Researcher: A leucine sits beside a proline on a loop of our target, a FeoA-like domain protein from unclassified Methanocorpusculaceae. The binder is an antibody Fv, numbered sequentially along each chain.

Target: MTSPLVTLNCIPCGSSATVASLEHGAEITKRLLELGITRGTDITVLGNAPLGDPMIVRVRGCQFAIRRNEAKNILMEIA

Starting design: VH: EVQLVESGGGLIQPGGSLRLSCVVSGFTFDDYSMSWIRQAPGKGLEWVSVINDDGDTYYADSVKGRFTISRDSSQNTLYLQMNSLRAEDTAVYYCARADGALDAWGQGTLVTVSS VL: DIQMTQSPSPLSASVGDRVTITCQASQDIDYFLNWYQQKPGKAPKLLIHDATSLQAGVPSRFSGSGSGTDFTFTISSLQPEDIATYYCQQGLSNPITFGGGTKVEIK

Computed backbone of the complex, before any changes:
């Protein structure tokens, strides 16, 4: 059983997906782990900031801003 | 070379309308958000509106309902339709390319709203 | 709305001086802050994005630092061509907002 994997920056606004993996050693990965965002965490994409970047996401009821280039380091599994 | 060229500014009476144009070149227009920023004479920068690369639009409260941002990809042109103009809309209007920051700007077009 | 407060304004300095401009956001904007230079009679130019990252072609005497609510823009050795007004701008929240600007003059 395999699910398609995409990067977080490719998840459409209003869609949710589950963290499949985080790129080892990336600075954003350290920040996400400190926030408790790990494999299996659900992320909902709310949209982008008005100038098209960063992305605005919701995780466990809180909003979080991630640069789209950093979001490329986060693999997501679409349910 | 990235270029942005605004036009359509001028003198208009309060309550009037103008449409600003910004013709762009040197980049893939559809890949970027585009924004209008204005600067009243002797004053600072004020963001007016943005249209992102998927077509969503955002407006400053001061212009919401009166101004409409749009783009025509076939002509590489950004527009700002300005209706119900007021004296406080008097400014130089800049077109800018956006990708998280306003990384390329036109030279501006002056809009003067005066009785 | 996120208010952006710049200081000082105006600022006079001599060629070769270290110039420091601060920008304070009314809410935490993480590192989503940009700095622009506007020379007299010209359009603004992006110098620094994401608080610290220099745009290509920008001289290394320009730098930025800070995160959260407190940000600093520095010119390490002021040059005559640096006469301009400098603006900070937060890029996180609608509406996009600019600081009031800091006019830098040579005395």
């Amino acid at each position: 059983m395999t699910s398609p994997l995409v990067t977080l920056n490719c998840i459409p606004c209003g869609s949710s997906a589950t963290v499949a993996s985080l790129e080892h050693g990336a600075e954003i990965t350290k920040r996400l782990l400190e926030l408790g965002i790990t494999r299996g965490t659900d992320i909902t994409v709310l949209g982008n900031a008005p100038l098209g970047d960063p992305m605005i996401v919701r995780v466990r009821g809180c909003q979080f801003a991630i640069r789209r280039n950093e979001a490329k380091n986060i693999l997501m599994e679409i349910a | 070379e990235v270029q942005l060229v605004e036009s359509g500014g001028g003198l208009i009476q309060p309550g009037g309308s103008l449409r600003l144009s910004c013709v762009v070149s040197g980049f893939t227009f559809d890949d970027y958000s585009m924004s209008w920023i204005r600067q009243a004479p002797g004053k600072g920068l004020e963001w007016v509106s943005v249209i992102n690369d998927d077509g969503d639009t955002y407006y400053a409260d001061s212009v919401k309902g009166r101004f409409t941002i749009s783009r025509d990809s076939s002509q590489n042109t950004l527009y700002l339709q300005m209706n119900s103009l007021r004296a406080e809309d008097t400014a130089v209007y800049y077109c800018a390319r956006a990708d998280g920051a306003l990384d390329a700007w036109g030279q501006g077009t002056l809009v003067t709203v005066s009785s | 709305d996120i208010q952006m407060t710049q200081s000082p304004s105006p600022l006079s300095a001599s060629v070769g001086d270290r110039v420091t401009i601060t920008c304070q956001a009314s809410q935490d904007i993480d590192y989503f802050l940009n700095w622009y230079q506007q020379k007299p009679g010209k359009a603004p130019k992006l110098l620094i994005h994401d608080a610290t990252s220099l745009q290509a072609g920008v001289p290394s005497r320009f730098s930025g630092s800070g995160s959260g609510t407190d940000f600093t823009f520095t010119i390490s050795s002021l040059q005559p061509e640096d006469i301009a007004t400098y603006y900070c701008q937060q890029g996180l929240s609608n509406p996009i907002t600019f600081g009031g600007g800091t006019k830098v003059e040579i005395k």

How do they meet?

Modeller: That leucine is L51. Both antibody chains gather around it and the target's P50, while light-chain D30 and D50 form salt bridges with the target's R31 and R67, respectively. Every structure and binding effect here is a computational prediction, not a measurement.

Researcher: With the start as baseline, say whether heavy-chain A98T and G100H with light-chain Y31R and L92Y raise predicted binding.

Modeller: They don't; they lower it sharply, and no reliable pose emerges. In the baseline, A98 touches the target's L51 and G100 hydrogen-bonds to its backbone, while light-chain Y31 lies against the target's R31 and R67. An arginine there could repel both, but the mutations can't be judged separately.

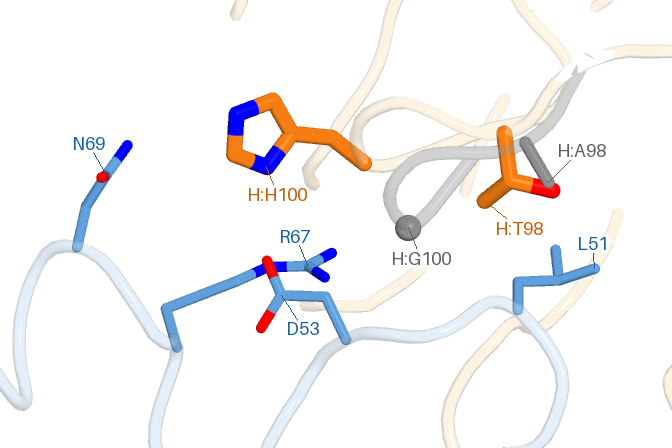
Heavy-chain G100H and A98T laid onto the baseline pose near target L51, D53, R67 and N69, with old side chains gray, new ones orange and target residues blue. In every panel, a dashed line is a polar contact in that particular model; the text counts only contacts that most of the models share.

Researcher: Does heavy-chain G100K lose or gain affinity?

Modeller: It gains predicted affinity and becomes the baseline. This CDR-H3 position trades its backbone hydrogen bond with the target's L51 for one with R67, and the lysine lies along that arginine. Heavy-chain S33 picks up L51's backbone, and heavy-chain D99 no longer sits near the target's like-charged D53. The benefit may come from this rearrangement.

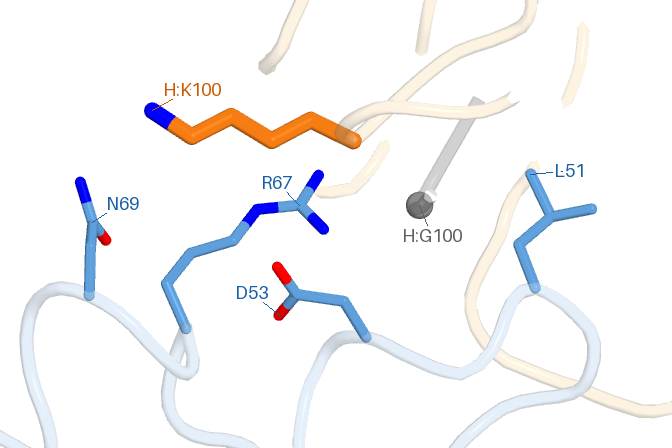
Heavy-chain G100K with target L51, D53, R67 and N69.

Researcher: After heavy-chain D54Y and K100D with light-chain D50A and S93P, does the antibody bind more or less avidly?

Modeller: Far less avidly, the prediction suggests, with no dependable pose. D54 and S93 only graze the target, but K100 and D50 both engage its R67. Losing the D50 salt bridge is a plausible cause, though it isn't isolated.

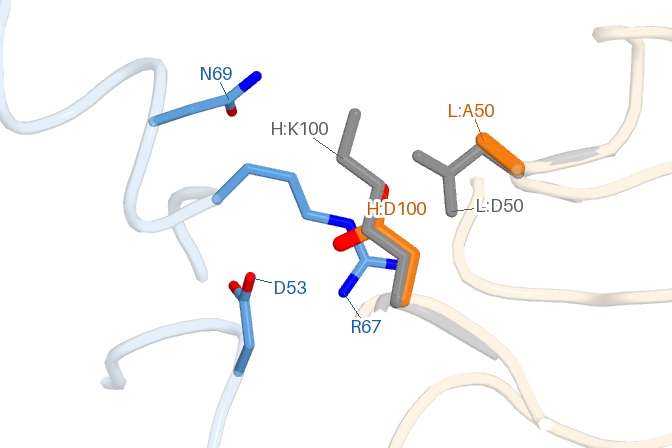
Heavy-chain K100D and light-chain D50A laid onto the baseline pose near target D53, R67 and N69.

Researcher: Is binding enhanced by heavy-chain Y58L with light-chain G91E?

Modeller: Yes, predicted binding is enhanced, and both carry forward. Leucine keeps the tyrosine's contact with the target's P50. In CDR-L3, where glycine only skims the target loop, glutamate reaches L51 and forms a salt bridge with R67. That pairing is the likelier explanation, although the mutations arrive together.

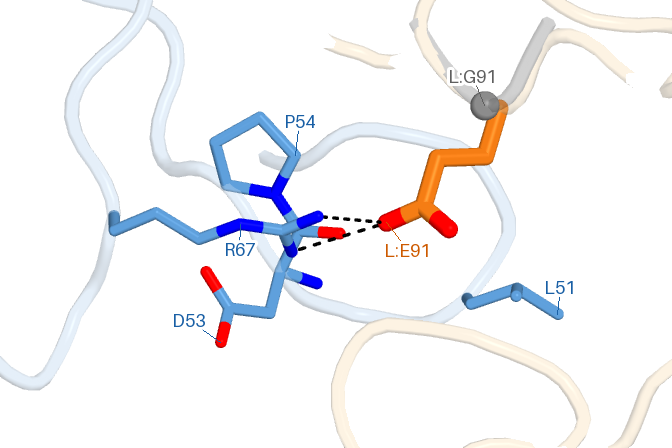
Light-chain G91E with target L51, D53, P54 and R67.

Researcher: Does the design with heavy-chain F29I, N52T, K100G and L102F outperform the baseline?

Modeller: No, they are predicted to perform alike, so the baseline stays. Position 29 makes no lasting contact, and F102 meets the target's L51 as leucine does. T52 loses the hydrogen bond to the target's P50 backbone, and G100 hardly reaches R67. Light-chain N94 gains contact with P50, while light-chain E91 leaves L51. Either the lysine is dispensable here or the changes offset each other.

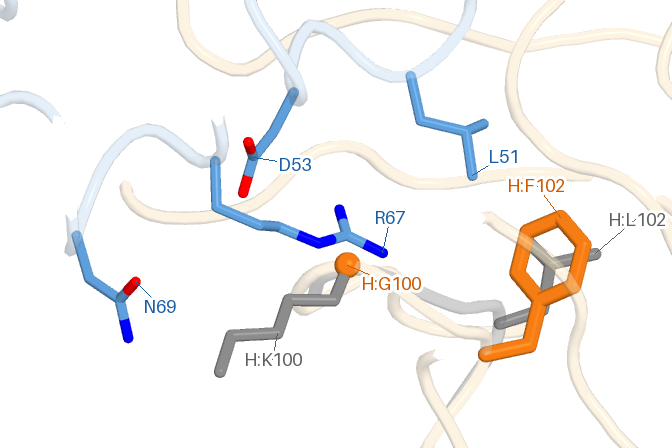
Heavy-chain K100G and L102F with target L51, D53, R67 and N69.

Researcher: Say whether heavy-chain A101G and L102F with light-chain S93A and I96V raise predicted binding.

Modeller: They do, giving a new baseline. Position 101 stays off the target and position 93 at its fringe. F102 still meets the target's L51, and V96 both P50 and L51. Heavy-chain N52 now also rests against L51, and light-chain N94 against P50. The nonpolar pocket may fit the loop better, but no single mutation earns the credit.

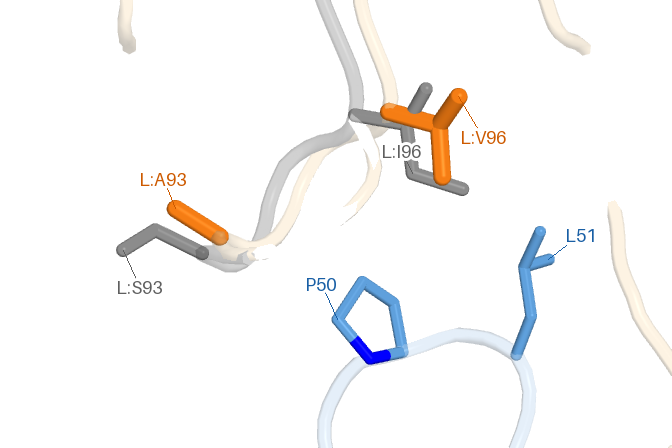
Light-chain I96V and S93A with target P50 and L51.

Researcher: Does light-chain L92T lose or gain affinity?

Modeller: It loses predicted affinity. Leucine brushes the target's A49, P50, P54, I56 and A65, whereas the shorter, more polar threonine reaches only A49 and P50. Even loose cover over this nonpolar patch seems useful.

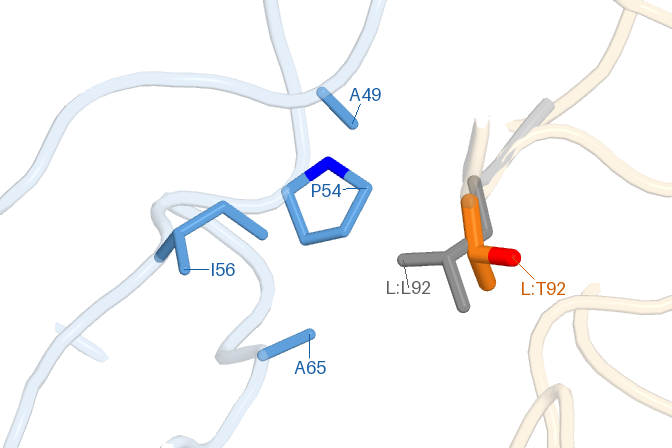
Light-chain L92T with target A49, P54, I56 and A65.

Researcher: After heavy-chain S33R and V50I with light-chain D30S and F32I, is binding more or less avid?

Modeller: Much less avid, as modelled. R33 keeps the hydrogen bond to the target's L51 but brings positive charge near R67, and S30 gives up the salt bridge with the target's R31. I32 retains phenylalanine's partners. I50 and heavy-chain N52 and A98 loosen their hold on the target loop. New contacts, including a salt bridge from heavy-chain K100 to the target's E70, apparently don't compensate.

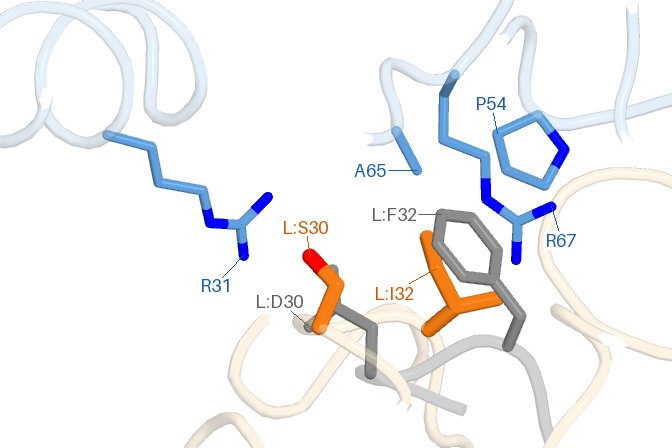
Light-chain F32I and D30S with target R31, P54, A65 and R67.

Researcher: Is binding enhanced by heavy-chain N52T and D103N?

Modeller: No, it is essentially unaltered in the prediction, and neither is kept. Position 103 has no stable target contact. Threonine gives up asparagine's hydrogen bond to the target's P50 and only skims the loop, so that bond looks expendable.

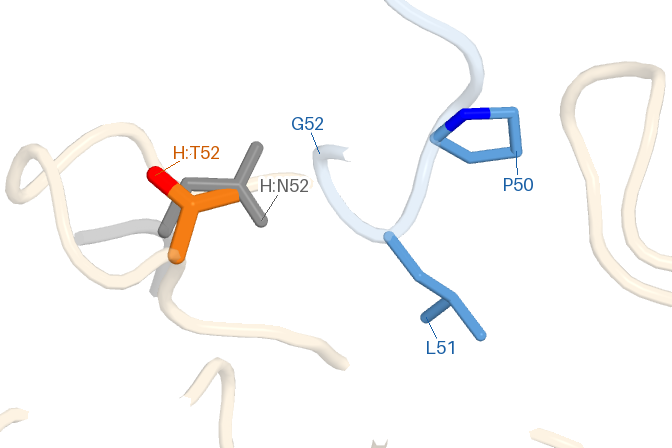
Heavy-chain N52T with target P50, L51 and G52.

Researcher: Do heavy-chain L58K and F102K with light-chain F32Y and E91D outperform the baseline?

Modeller: No, the design is predicted to underperform badly and has no trustworthy pose. Lysines replace nonpolar contacts with the target's P50 and L51, where burying charge should be costly. Aspartate may also be too short to reach the target's R67 as E91 does, and Y32 adds a hydroxyl by P54 and A65. Any of these could contribute.

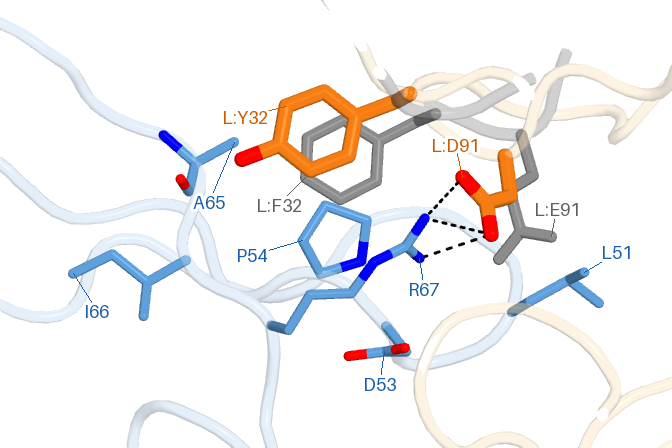
Light-chain F32Y and E91D with target L51, D53, P54, A65, I66 and R67.

Researcher: Say whether light-chain F32R raises predicted binding.

Modeller: It doesn't; it lowers it steeply, leaving the pose uncertain. This CDR-L1 phenylalanine lies across the target's P54, A65 and R67. Arginine probably both spoils the nonpolar fit and repels R67, and here one mutation accounts for the whole loss.

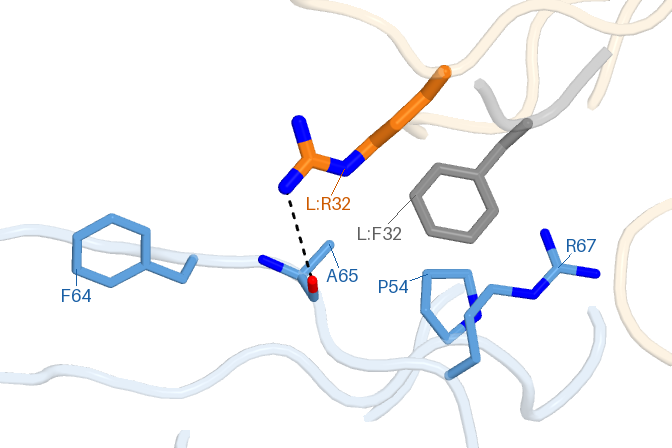
Light-chain F32R with target P54, F64, A65 and R67.

Researcher: Do heavy-chain S33L and V50I with light-chain Y31F and N94D lose or gain affinity?

Modeller: They lose a great deal of predicted affinity. L33 swaps a hydrogen bond for nonpolar contact with the target's L51, which I50 still touches. F31 shifts from the target's R31 to R67, and D94 eases away from P50. Heavy-chain N52 loses its hold on the loop, and light-chain V96 leaves L51. Extra bulk may be crowding the pocket.

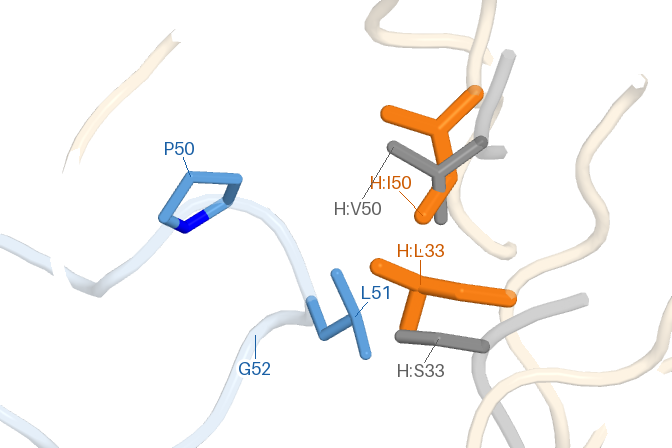
Heavy-chain S33L and V50I with target P50, L51 and G52.

Researcher: After light-chain Y31Q, is binding more or less avid?

Modeller: Apparently neither; computed binding looks unchanged, and tyrosine stays. Its ring rests against the target's R31, which glutamine scarcely reaches, so that contact seems to contribute little.

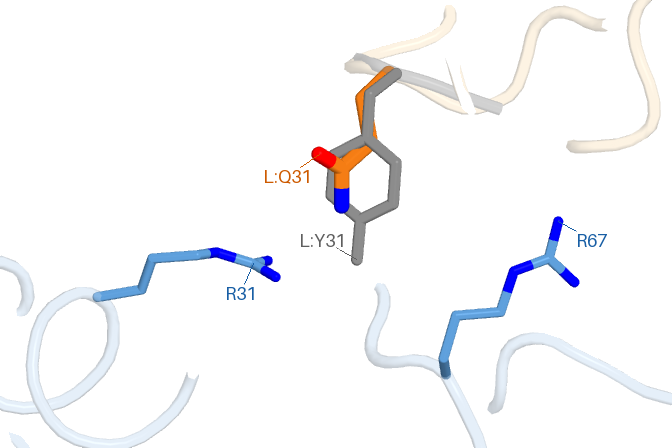
Light-chain Y31Q with target R31 and R67.

Researcher: Is binding enhanced by heavy-chain V50W, N52W and F102E with light-chain D50H?

Modeller: No, predicted binding is greatly diminished, and the antibody can't be placed reliably. All three heavy-chain positions line the pocket for the target's L51, which would now have to accommodate bulky tryptophans and a charge. D50H also removes an acid paired with the target's R67. The causes can't be separated.

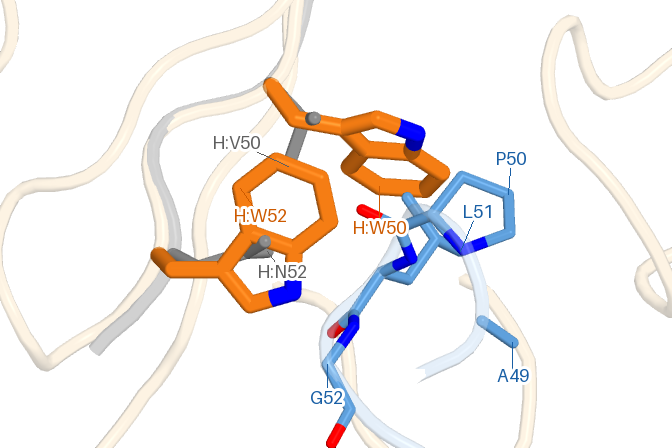
Heavy-chain N52W and V50W laid onto the baseline pose near target A49, P50, L51 and G52.

Researcher: Does heavy-chain S33W with light-chain A93W outperform the baseline?

Modeller: No, it is predicted to underperform. W93, like alanine, only grazes the target's P50. W33 presses against the target's L51 and G52 in place of serine's hydrogen bond, and heavy-chain N52 loses its loop contacts. That also happens in the designs carrying R33 or L33, which suggests limited room in this CDR-H1 spot.

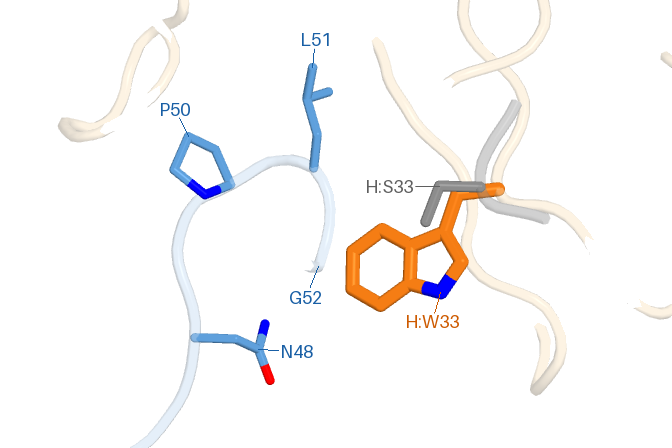
Heavy-chain S33W with target N48, P50, L51 and G52.

Researcher: Say whether heavy-chain L58A with light-chain D30G, Y31F and D50S raises predicted binding.

Modeller: It doesn't; it lowers it severely, with no convincing pose. The acids that pair with the target's R31 and R67 are gone, and alanine offers P50 less surface than leucine. I suspect the lost salt bridges most, though neither is removed alone.

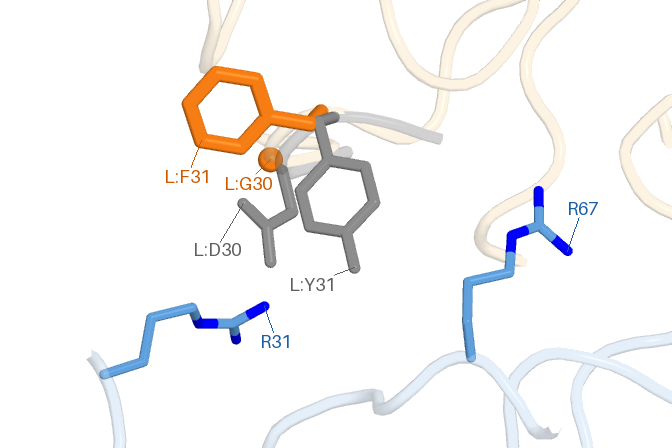
Light-chain Y31F and D30G laid onto the baseline pose near target R31 and R67.

Researcher: Do heavy-chain S33A and L58T lose or gain affinity?

Modeller: Neither gain nor loss is predicted, so the baseline stands. A33 loses the hydrogen bond to the target's L51, T58 drops the contact with P50, and heavy-chain N52 stops leaning on L51. These contacts appear optional, and small size may matter more at position 33 than the hydroxyl.

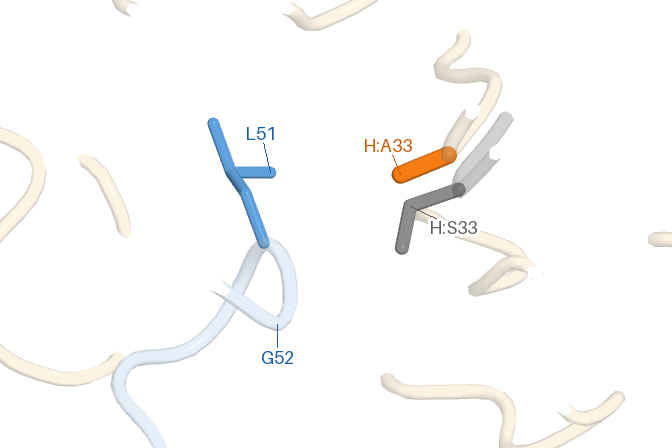
Heavy-chain S33A with target L51 and G52.

Researcher: After heavy-chain V50A with light-chain F32H, is binding more or less avid?

Modeller: Far less avid, by the prediction, and no pose is well supported. Alanine could leave a gap where valine meets the target's L51, while histidine puts a more polar ring against P54, A65 and R67. Either or both may be responsible.

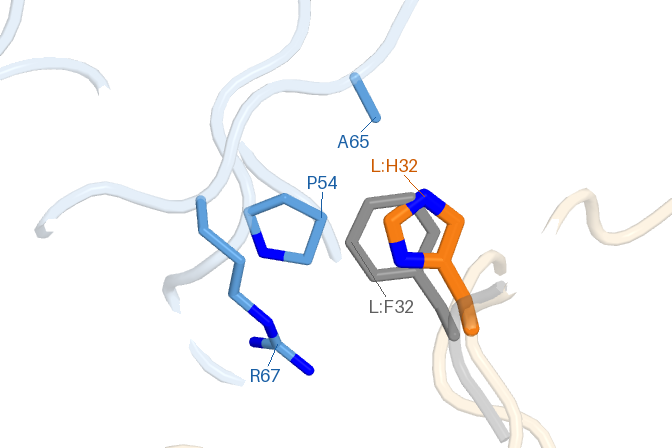
Light-chain F32H laid onto the baseline pose near target P54, A65 and R67.

Researcher: Which design comes out best?

Modeller: The one carrying heavy-chain Y58L, G100K, A101G and L102F with light-chain G91E, S93A and I96V. It is predicted to bind far better than the start, with a confidently modelled interface.

Final design: VH: EVQLVESGGGLIQPGGSLRLSCVVSGFTFDDYSMSWIRQAPGKGLEWVSVINDDGDTLYADSVKGRFTISRDSSQNTLYLQMNSLRAEDTAVYYCARADKGFDAWGQGTLVTVSS VL: DIQMTQSPSPLSASVGDRVTITCQASQDIDYFLNWYQQKPGKAPKLLIHDATSLQAGVPSRFSGSGSGTDFTFTISSLQPEDIATYYCQQELANPVTFGGGTKVEIK

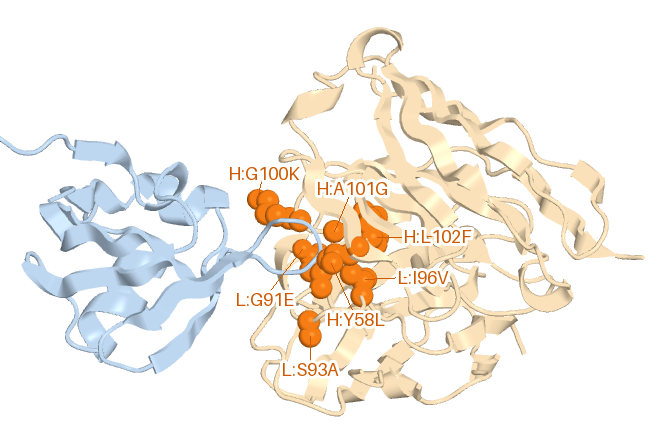
The final complex, target pale blue and binder pale orange, with side chains that differ from the start as orange spheres.

Researcher: What does this target want from a binder?

Modeller: The predictions favor a snug, mostly nonpolar pocket for its P50 and L51, built from heavy-chain V50, A98 and F102 and light-chain V96, with a small residue at heavy-chain 33. They favor light-chain F32 over the target's P54, A65 and R67, with light-chain L92 covering the neighboring patch. The target's arginines appear to want acids: light-chain D50 and E91 for R67, and light-chain D30 for R31. Heavy-chain K100 helps when introduced, though it may not be essential. Heavy-chain 52 and 58 and light-chain 31 tolerate some substitutions.

The clearest things to avoid are arginine at light-chain 32 and threonine at light-chain 92. On evidence from combined mutations, the predictions also disfavor bulk at heavy-chain 33, charge or oversized residues in the L51 pocket, and removing the acids that face the arginines.